# Fitting a nanobody to a helical face of a DUF1330 protein

A surface that mixes hydrophobic side chains with glutamates and histidines poses two problems at once: a binder has to cover the nonpolar parts while giving nearby polar groups either a partner or access to water. The target here, a DUF1330 domain-containing protein from Gammaproteobacteria, presented such a surface, mostly on helices.

Target sequence: MRFEMLVGLNLSNESLYTAYREAMAPLLTAHEGGFGCDFKVSEVLKAPADTGDATSINRVFTIYFASEQQKDAFFNHEAYQAIKAEYFEKSVNSTTIIASYFNTN

Starting nanobody (VHH): QVQLQESGGGLVQAGGSLRLSCAASGSSFRFDLMGWYRQAPGKLRELVAAILNGGIKVYADSVKGRFTISRDNAKNTVYLQMNSLKAEDTAVYYCNAERYSRGRRYDYWGQGTQVTVSS

Predicted structure:
Amino acid sequence: MRFEMLVGLNLSNESLYTAYREAMAPLLTAHEGGFGCDFKVSEVLKAPADTGDATSINRVFTIYFASEQQKDAFFNHEAYQAIKAEYFEKSVNSTTIIASYFNTN
Amino acid sequence: QVQLQESGGGLVQAGGSLRLSCAASGSSFRFDLMGWYRQAPGKLRELVAAILNGGIKVYADSVKGRFTISRDNAKNTVYLQMNSLKAEDTAVYYCNAERYSRGRRYDYWGQGTQVTVSS
Repeated sequence: MRFEMLVGLNLSNESLYTAYREAMAPLLTAHEGGFGCDFKVSEVLKAPADTGDATSINRVFTIYFASEQQKDAFFNHEAYQAIKAEYFEKSVNSTTIIASYFNTN
Repeated sequence: QVQLQESGGGLVQAGGSLRLSCAASGSSFRFDLMGWYRQAPGKLRELVAAILNGGIKVYADSVKGRFTISRDNAKNTVYLQMNSLKAEDTAVYYCNAERYSRGRRYDYWGQGTQVTVSS
């Protein structure tokens, strides 16, 4: 049973976000994580309730880990936090966690 | 057993340079991450720089542009070139190596080497 999150982003810099994905990928894989689905959003038809300007979501993806413990270890890792500050925080205006769940698949 | 041995620490004037080395022994495998942390008296240990498998390098904001991490896979050794040193860089520097296997993290630390920057 793996832990998954469905995430929407408002990207402000697609090239820098791509660099983020490349930089974090080895550490994500080491934590038995990955991306499931990954979509560019053509149009927001209805916005999630708790995100401020959710009409600006332009990227939606799932990210998964073998366990919630692995998810916590990954996001709390100091190397990840340095990658986040260098790339993610400079390329993403807002983050919406639409759902979190355990997946038997 | 995996052992990490740091070298290259010492006393240096502000604006000067040092190069730290950390050699790993007792390992038949390549680490997923090697890096450097530092701890000043009364402060928490903080990440300075790391190099991931695949060559991605990360740095703390406080050292960007001044420090460069590199790795020699043949020697299983990680280096930290520290330029333009400041008094606030004074700390014990620890070598760290990490391996991930089947959802488990194996974490290795050196004994530390003192870096002292005089103003």

All structures and effects on binding were a prediction model's estimates, presumably sensible but never measured. Numbering runs sequentially along each chain, not by an antibody scheme.

In the starting model, the binder's CDR2 supplied hydrophobic contacts: L52 with target L27, I56 with target A23, and V58 with target A79, A82 and I83. In CDR3, E98 hydrogen-bonded to target H77, Y100 lay against target A30 and H31, and G103 made backbone hydrogen bonds to target E32 and Q70. From the framework, L47 met target E78, and K64 formed a salt bridge with target E86.

Each mutant was built on, and compared with, the best design so far, called the parent. Substitutions always refer to the binder.

## I56D and E98L

This pair was computed to be unfavorable. It put a charge where I56 had covered target A23 and removed the carboxylate that bonded to target H77. Either mismatch could have mattered, but the mutant had no reliable pose to inspect.

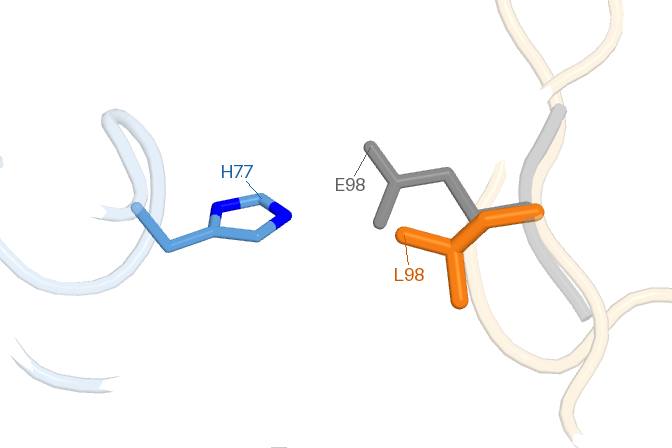
E98L near target H77, laid onto the parent's pose, with the old side chain gray, the new one orange and the target blue. Throughout, dashed lines are the polar contacts of just the one model drawn; the discussion ignores those that don't recur across predictions.

## R102K and G103N

These neighboring CDR3 substitutions were predicted to be unfavorable. R102 had only grazed target E32, whereas G103 had bonded through its backbone. Asparagine may have resisted a conformation open to glycine, though the mutant's placement was uncertain.

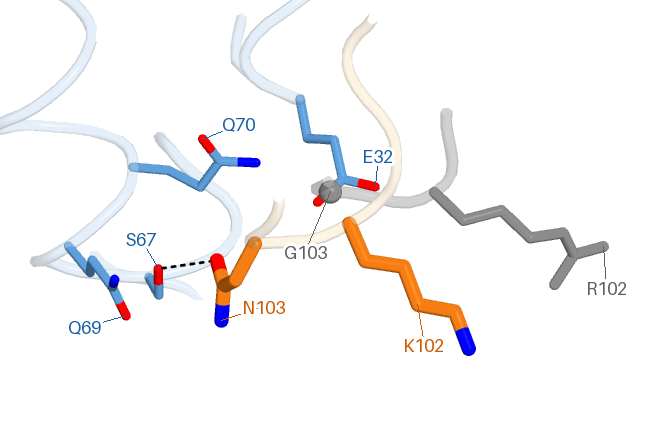
G103N and R102K with target E32, S67, Q69 and Q70.

## Y59I and E98Q

The computed effect of Y59I with E98Q was unfavorable. Y59 in CDR2 had scarcely reached target A82. Glutamine kept the shape of E98 but not its charge, which may matter beside target H77; no dependable pose emerged to check this.

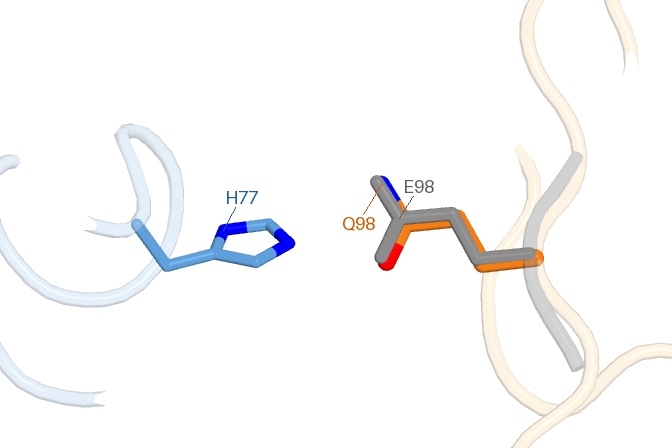
E98Q near target H77, superimposed on the parent's pose.

## E98W

On its own, E98W was computed to be unfavorable. A bulky indole replaced the carboxylate that had bonded to target H77, and the complex became uncertain. Loss of that bond, crowding or both could account for the result.

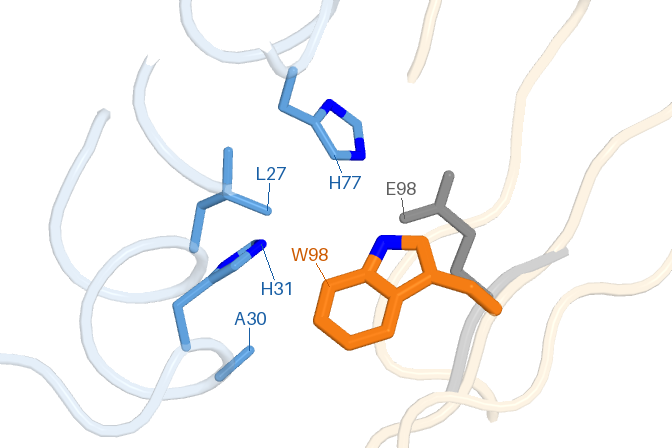
E98W laid onto the parent's pose, with target L27, A30, H31 and H77.

## L52Y and V58F

Two aromatic substitutions in CDR2, L52Y and V58F, came out as unfavorable in the prediction. The original aliphatic side chains had fitted against target L27, A79, A82 and I83. Rings may have been too large there, although their contacts could not be assigned.

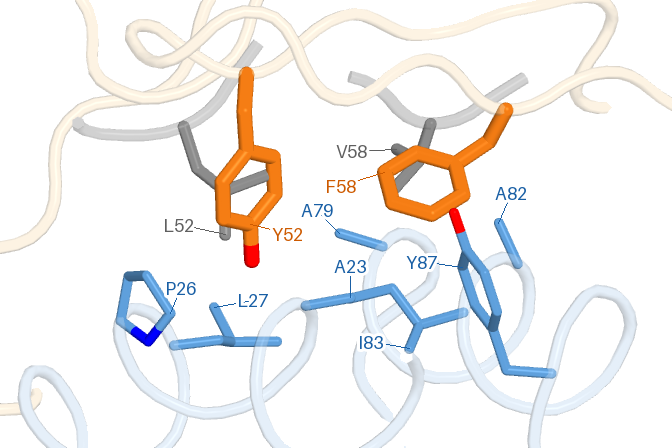
L52Y and V58F with target residues including L27, A79, A82 and I83.

## V58M and G103Y

This combination was also computed to be unfavorable. It lengthened the side chain facing target A79, A82 and I83 and added a ring where glycine had approached target E32 and Q70. Without a trustworthy pose, crowding at either place remained a guess.

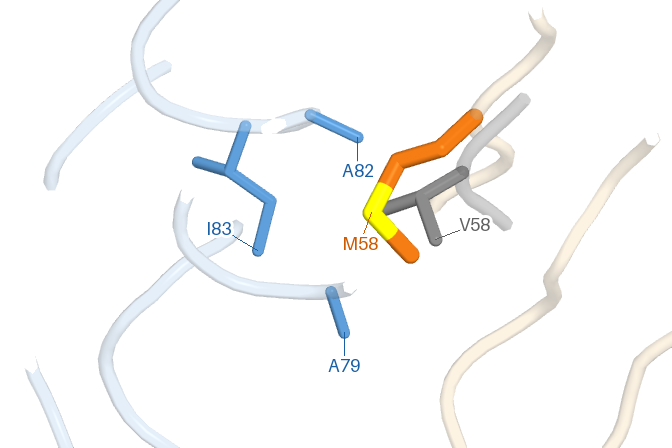
V58M with target A79, A82 and I83.

## L33M and I56N

The prediction for L33M with I56N was unfavorable. L33 in CDR1 had brushed target L27, H77 and A79, while I56 had covered target A23. A polar amide plausibly suited that alanine less well, but the mutant could not be placed reliably.

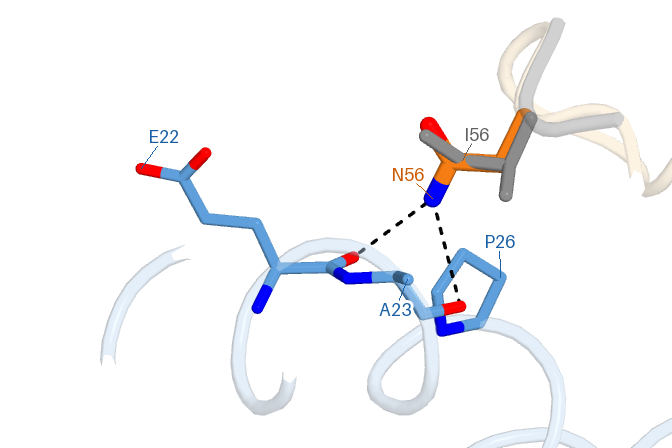
I56N with target E22, A23 and P26.

## S28T and G54A

Together, S28T in CDR1 and G54A in CDR2 were computed to be unfavorable. Neither original residue had touched the target consistently, and the mutant's pose was uncertain, so contacts did not explain the result.

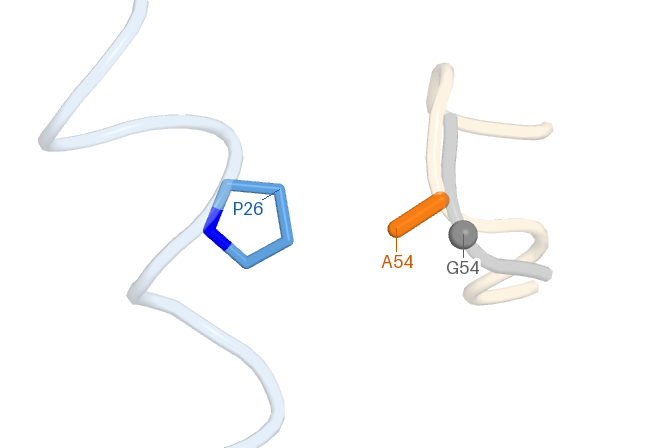
G54A with target P26.

## D32N

D32N in CDR1 was computed to be favorable, and this mutant became the parent. The aspartate had made no lasting contact, while the asparagine lightly touched target A30. Elsewhere, binder V58 lost its contact with target A82. Removing a negative charge near an acidic surface may have mattered more than the faint new contact.

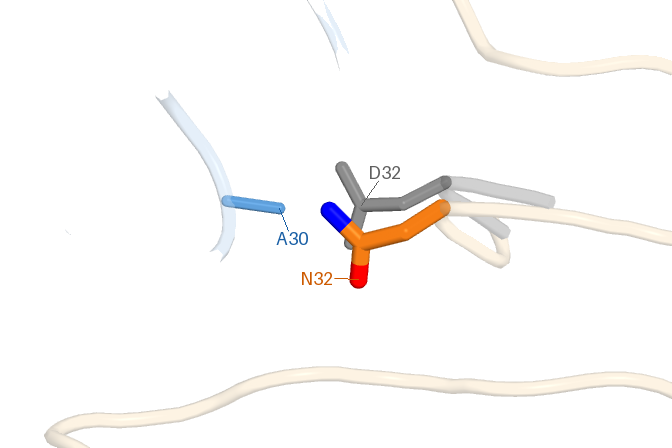
D32N with target A30.

## L52Y and Y100S

This pair was predicted to be strongly unfavorable. In the parent, L52 rested on target P26 and L27, and Y100 both covered target A30 and H31 and hydrogen-bonded to target H77. Serine was probably too short for those jobs, but L52Y could also have contributed, and no reliable pose resulted.

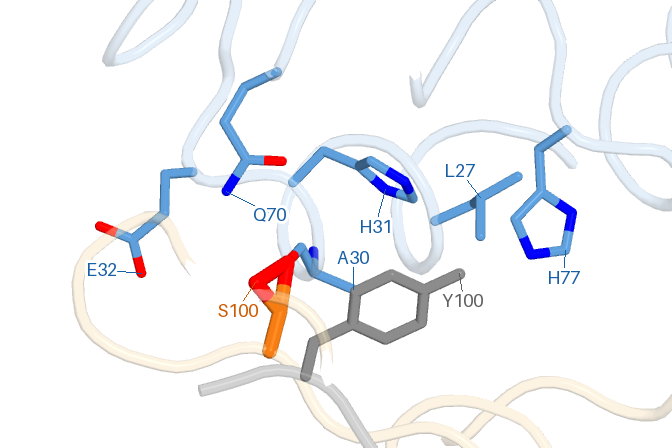
Y100S with target residues including A30, H31 and H77.

## I56V and S101P

I56V with S101P was computed to be strongly favorable, and both were carried forward. The smaller valine kept the contact with target A23 and added target P26, while binder L47 gained target A79. Position 101 in CDR3 had no steady contact before or after. Valine may have allowed a closer fit, or proline may have stiffened the loop; their contributions were not separated.

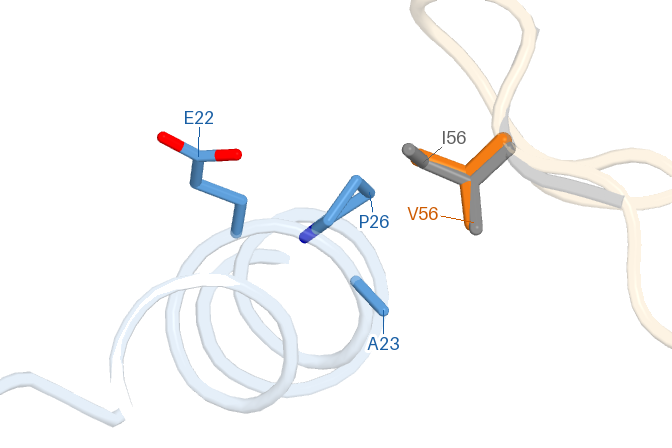
I56V with target E22, A23 and P26.

## G55D and D107E

The computed effect of G55D in CDR2 and D107E in CDR3 was favorable, so both joined the parent. Neither position engaged the target before or after. Elsewhere, R105 gained a hydrogen bond to target H77 and K64 settled against target E86, while V58 lost target A79. Any benefit was presumably indirect.

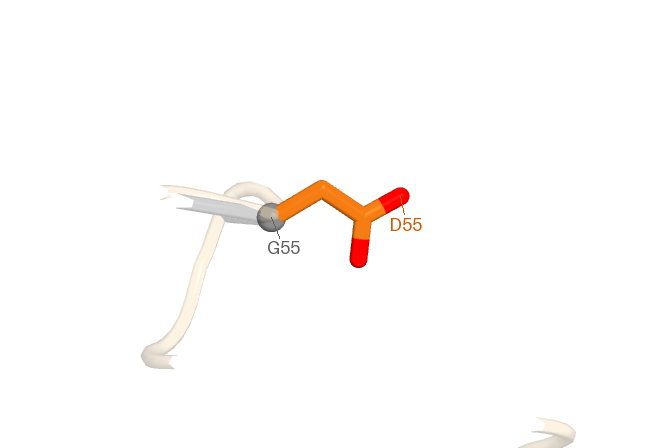
G55D, with no target residue near enough to draw.

## R105E

The CDR3 charge reversal R105E was computed to be strongly unfavorable. Arginine had lain against target H77, hydrogen-bonded to it and formed a salt bridge with target E78. Glutamate kept none of these contacts and was probably repelled by that acidic neighbor. Binder K64 also lost its packing against target E86.

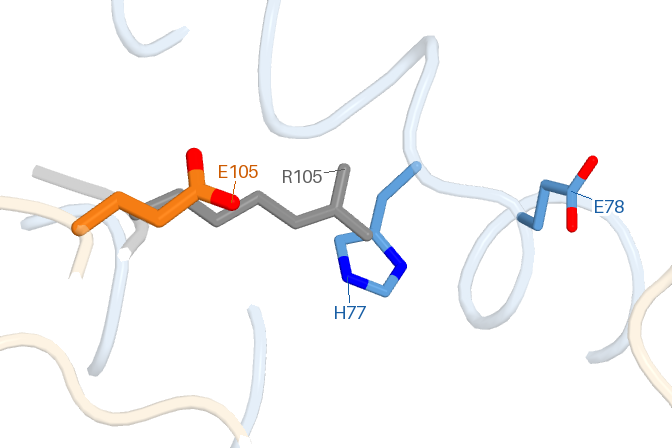
R105E with target H77 and E78.

## V58L and Y100I

For V58L with Y100I, the prediction was strongly unfavorable. L58 reached target A79 as well as I83, and I100 still covered target A30 and H31, but tyrosine's hydrogen bond to target H77 was gone. R102 gained contacts with target E32 and Q70, including a salt bridge, while framework L47 and K64 lost packing. The binder may have shifted toward CDR3 at the framework's expense.

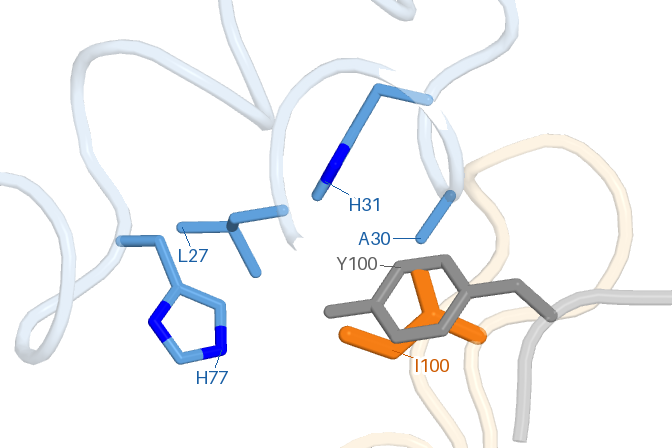
Y100I with target L27, A30, H31 and H77.

## G103R

G103R alone was computed to be strongly unfavorable. Glycine's backbone hydrogen bond to target Q70 gave way to glancing contacts with target E32, A66 and Q70. Although L47 gained a backbone bond to target E78, Y37 lost its bond to that residue, R105 its bond to target H77, and K64 its packing on target E86. A large side chain here seemed to unsettle the wider interface.

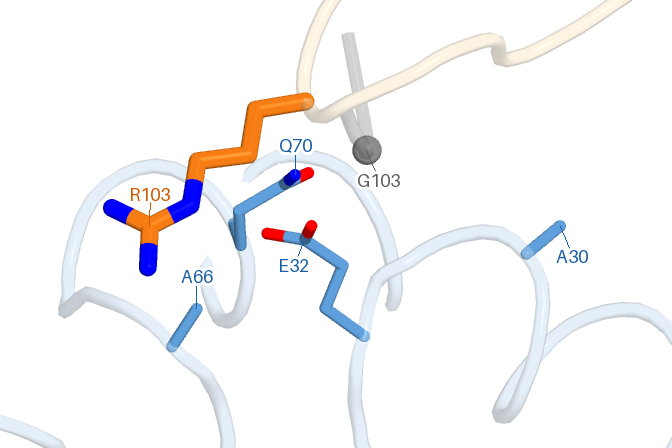
G103R with target A30, E32, A66 and Q70.

## K57E and G103R

Combining G103R with K57E in CDR2 was likewise predicted to be strongly unfavorable. Position 57 had no steady contact in either form. R103 now formed a salt bridge with target E32, but the backbone bond to target Q70 was lost, as were contacts made by binder L47, K64 and R105. The new charge pair apparently could not compensate.

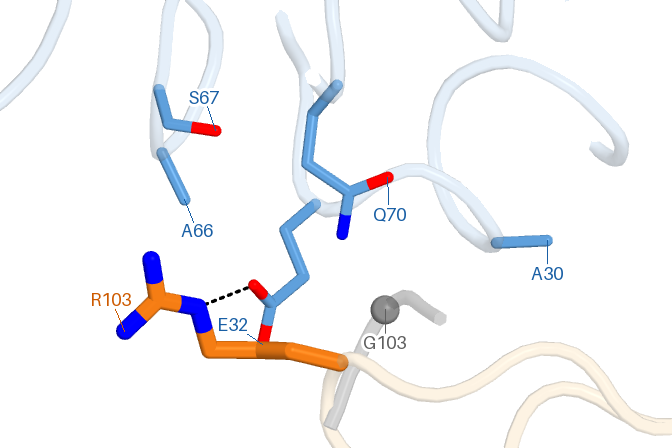
G103R with target A30, E32, A66, S67 and Q70.

## N32M and R102Y

These substitutions were computed to be strongly unfavorable. Binder N32 had only skimmed target A30, and R102 target E32 and Q70. Such faint contacts, with no dependable pose for the mutant, left the size of the effect unexplained.

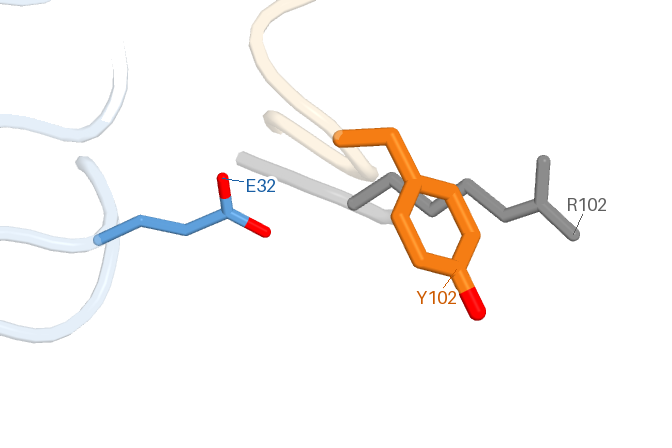
R102Y with target E32.

## R102G

R102G was computed to be roughly neutral, and the parent was retained. Glycine grazed target E32 and Q70 just as arginine had, suggesting that this side chain contributed little.

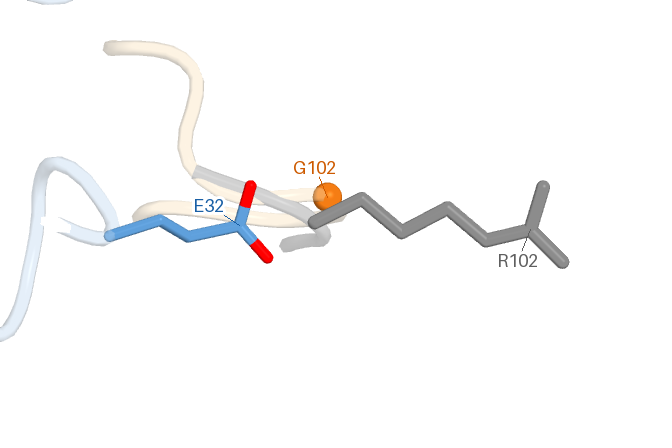
R102G with target E32.

## L52Y and E98V

The predicted effect of L52Y with E98V was strongly unfavorable. Valine could not reproduce the side-chain hydrogen bond to target H77, and tyrosine may have crowded target P26 and L27. The pose was uncertain, and neither substitution could be singled out.

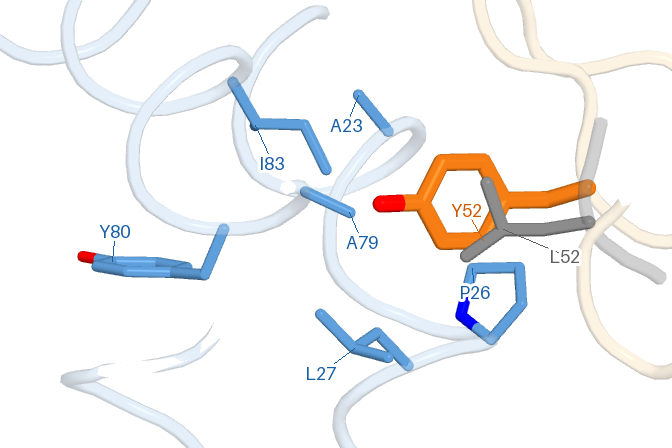
L52Y with target residues including A23, P26 and L27.

## The final design and what the target wants

The best design carried D32N, G55D, I56V, S101P and D107E. Together they were computed to be strongly favorable relative to the start, with a confidently predicted interface.

Final sequence: QVQLQESGGGLVQAGGSLRLSCAASGSSFRFNLMGWYRQAPGKLRELVAAILNGDVKVYADSVKGRFTISRDNAKNTVYLQMNSLKAEDTAVYYCNAERYPRGRRYEYWGQGTQVTVSS

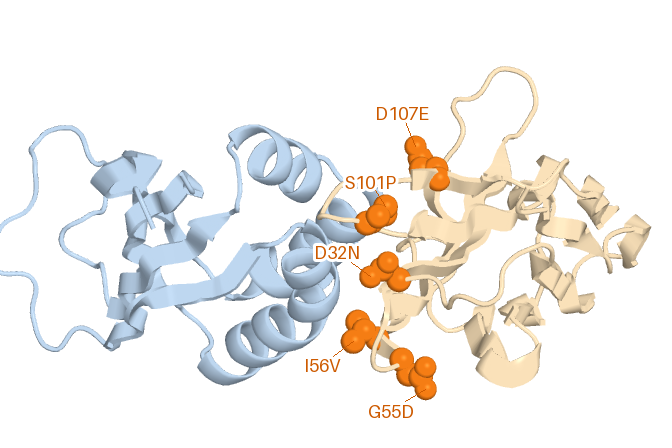
The final complex, with the target pale blue, the binder pale orange and side chains that differ from the start as orange spheres.

On the hydrophobic patch, the predictions favored modest aliphatic side chains in CDR2: L52 on target P26 and L27, V56 on target A23 and P26, and V58 on target I83. Aromatic or polar replacements appeared only in unfavorable mutants, though always alongside a second substitution.

Around target H77, they favored hydrogen-bonding partners in CDR3: glutamate at 98, tyrosine at 100, which also covered target A30 and H31, and arginine at 105, which also paired with target E78. Glycine at 103 supplied a backbone bond to target Q70. The framework completed the interface, with Y37 bonding to target E78, L47 covering target E78 and A79, and K64 pairing with target E86, although binder D61 left a like charge near that glutamate.

The predictions therefore argued for keeping the CDR2 contacts compact and nonpolar and the CDR3 hydrogen bonds intact, and for avoiding bulk at 103, a negative charge at 105 and loss of the carboxylate at 98.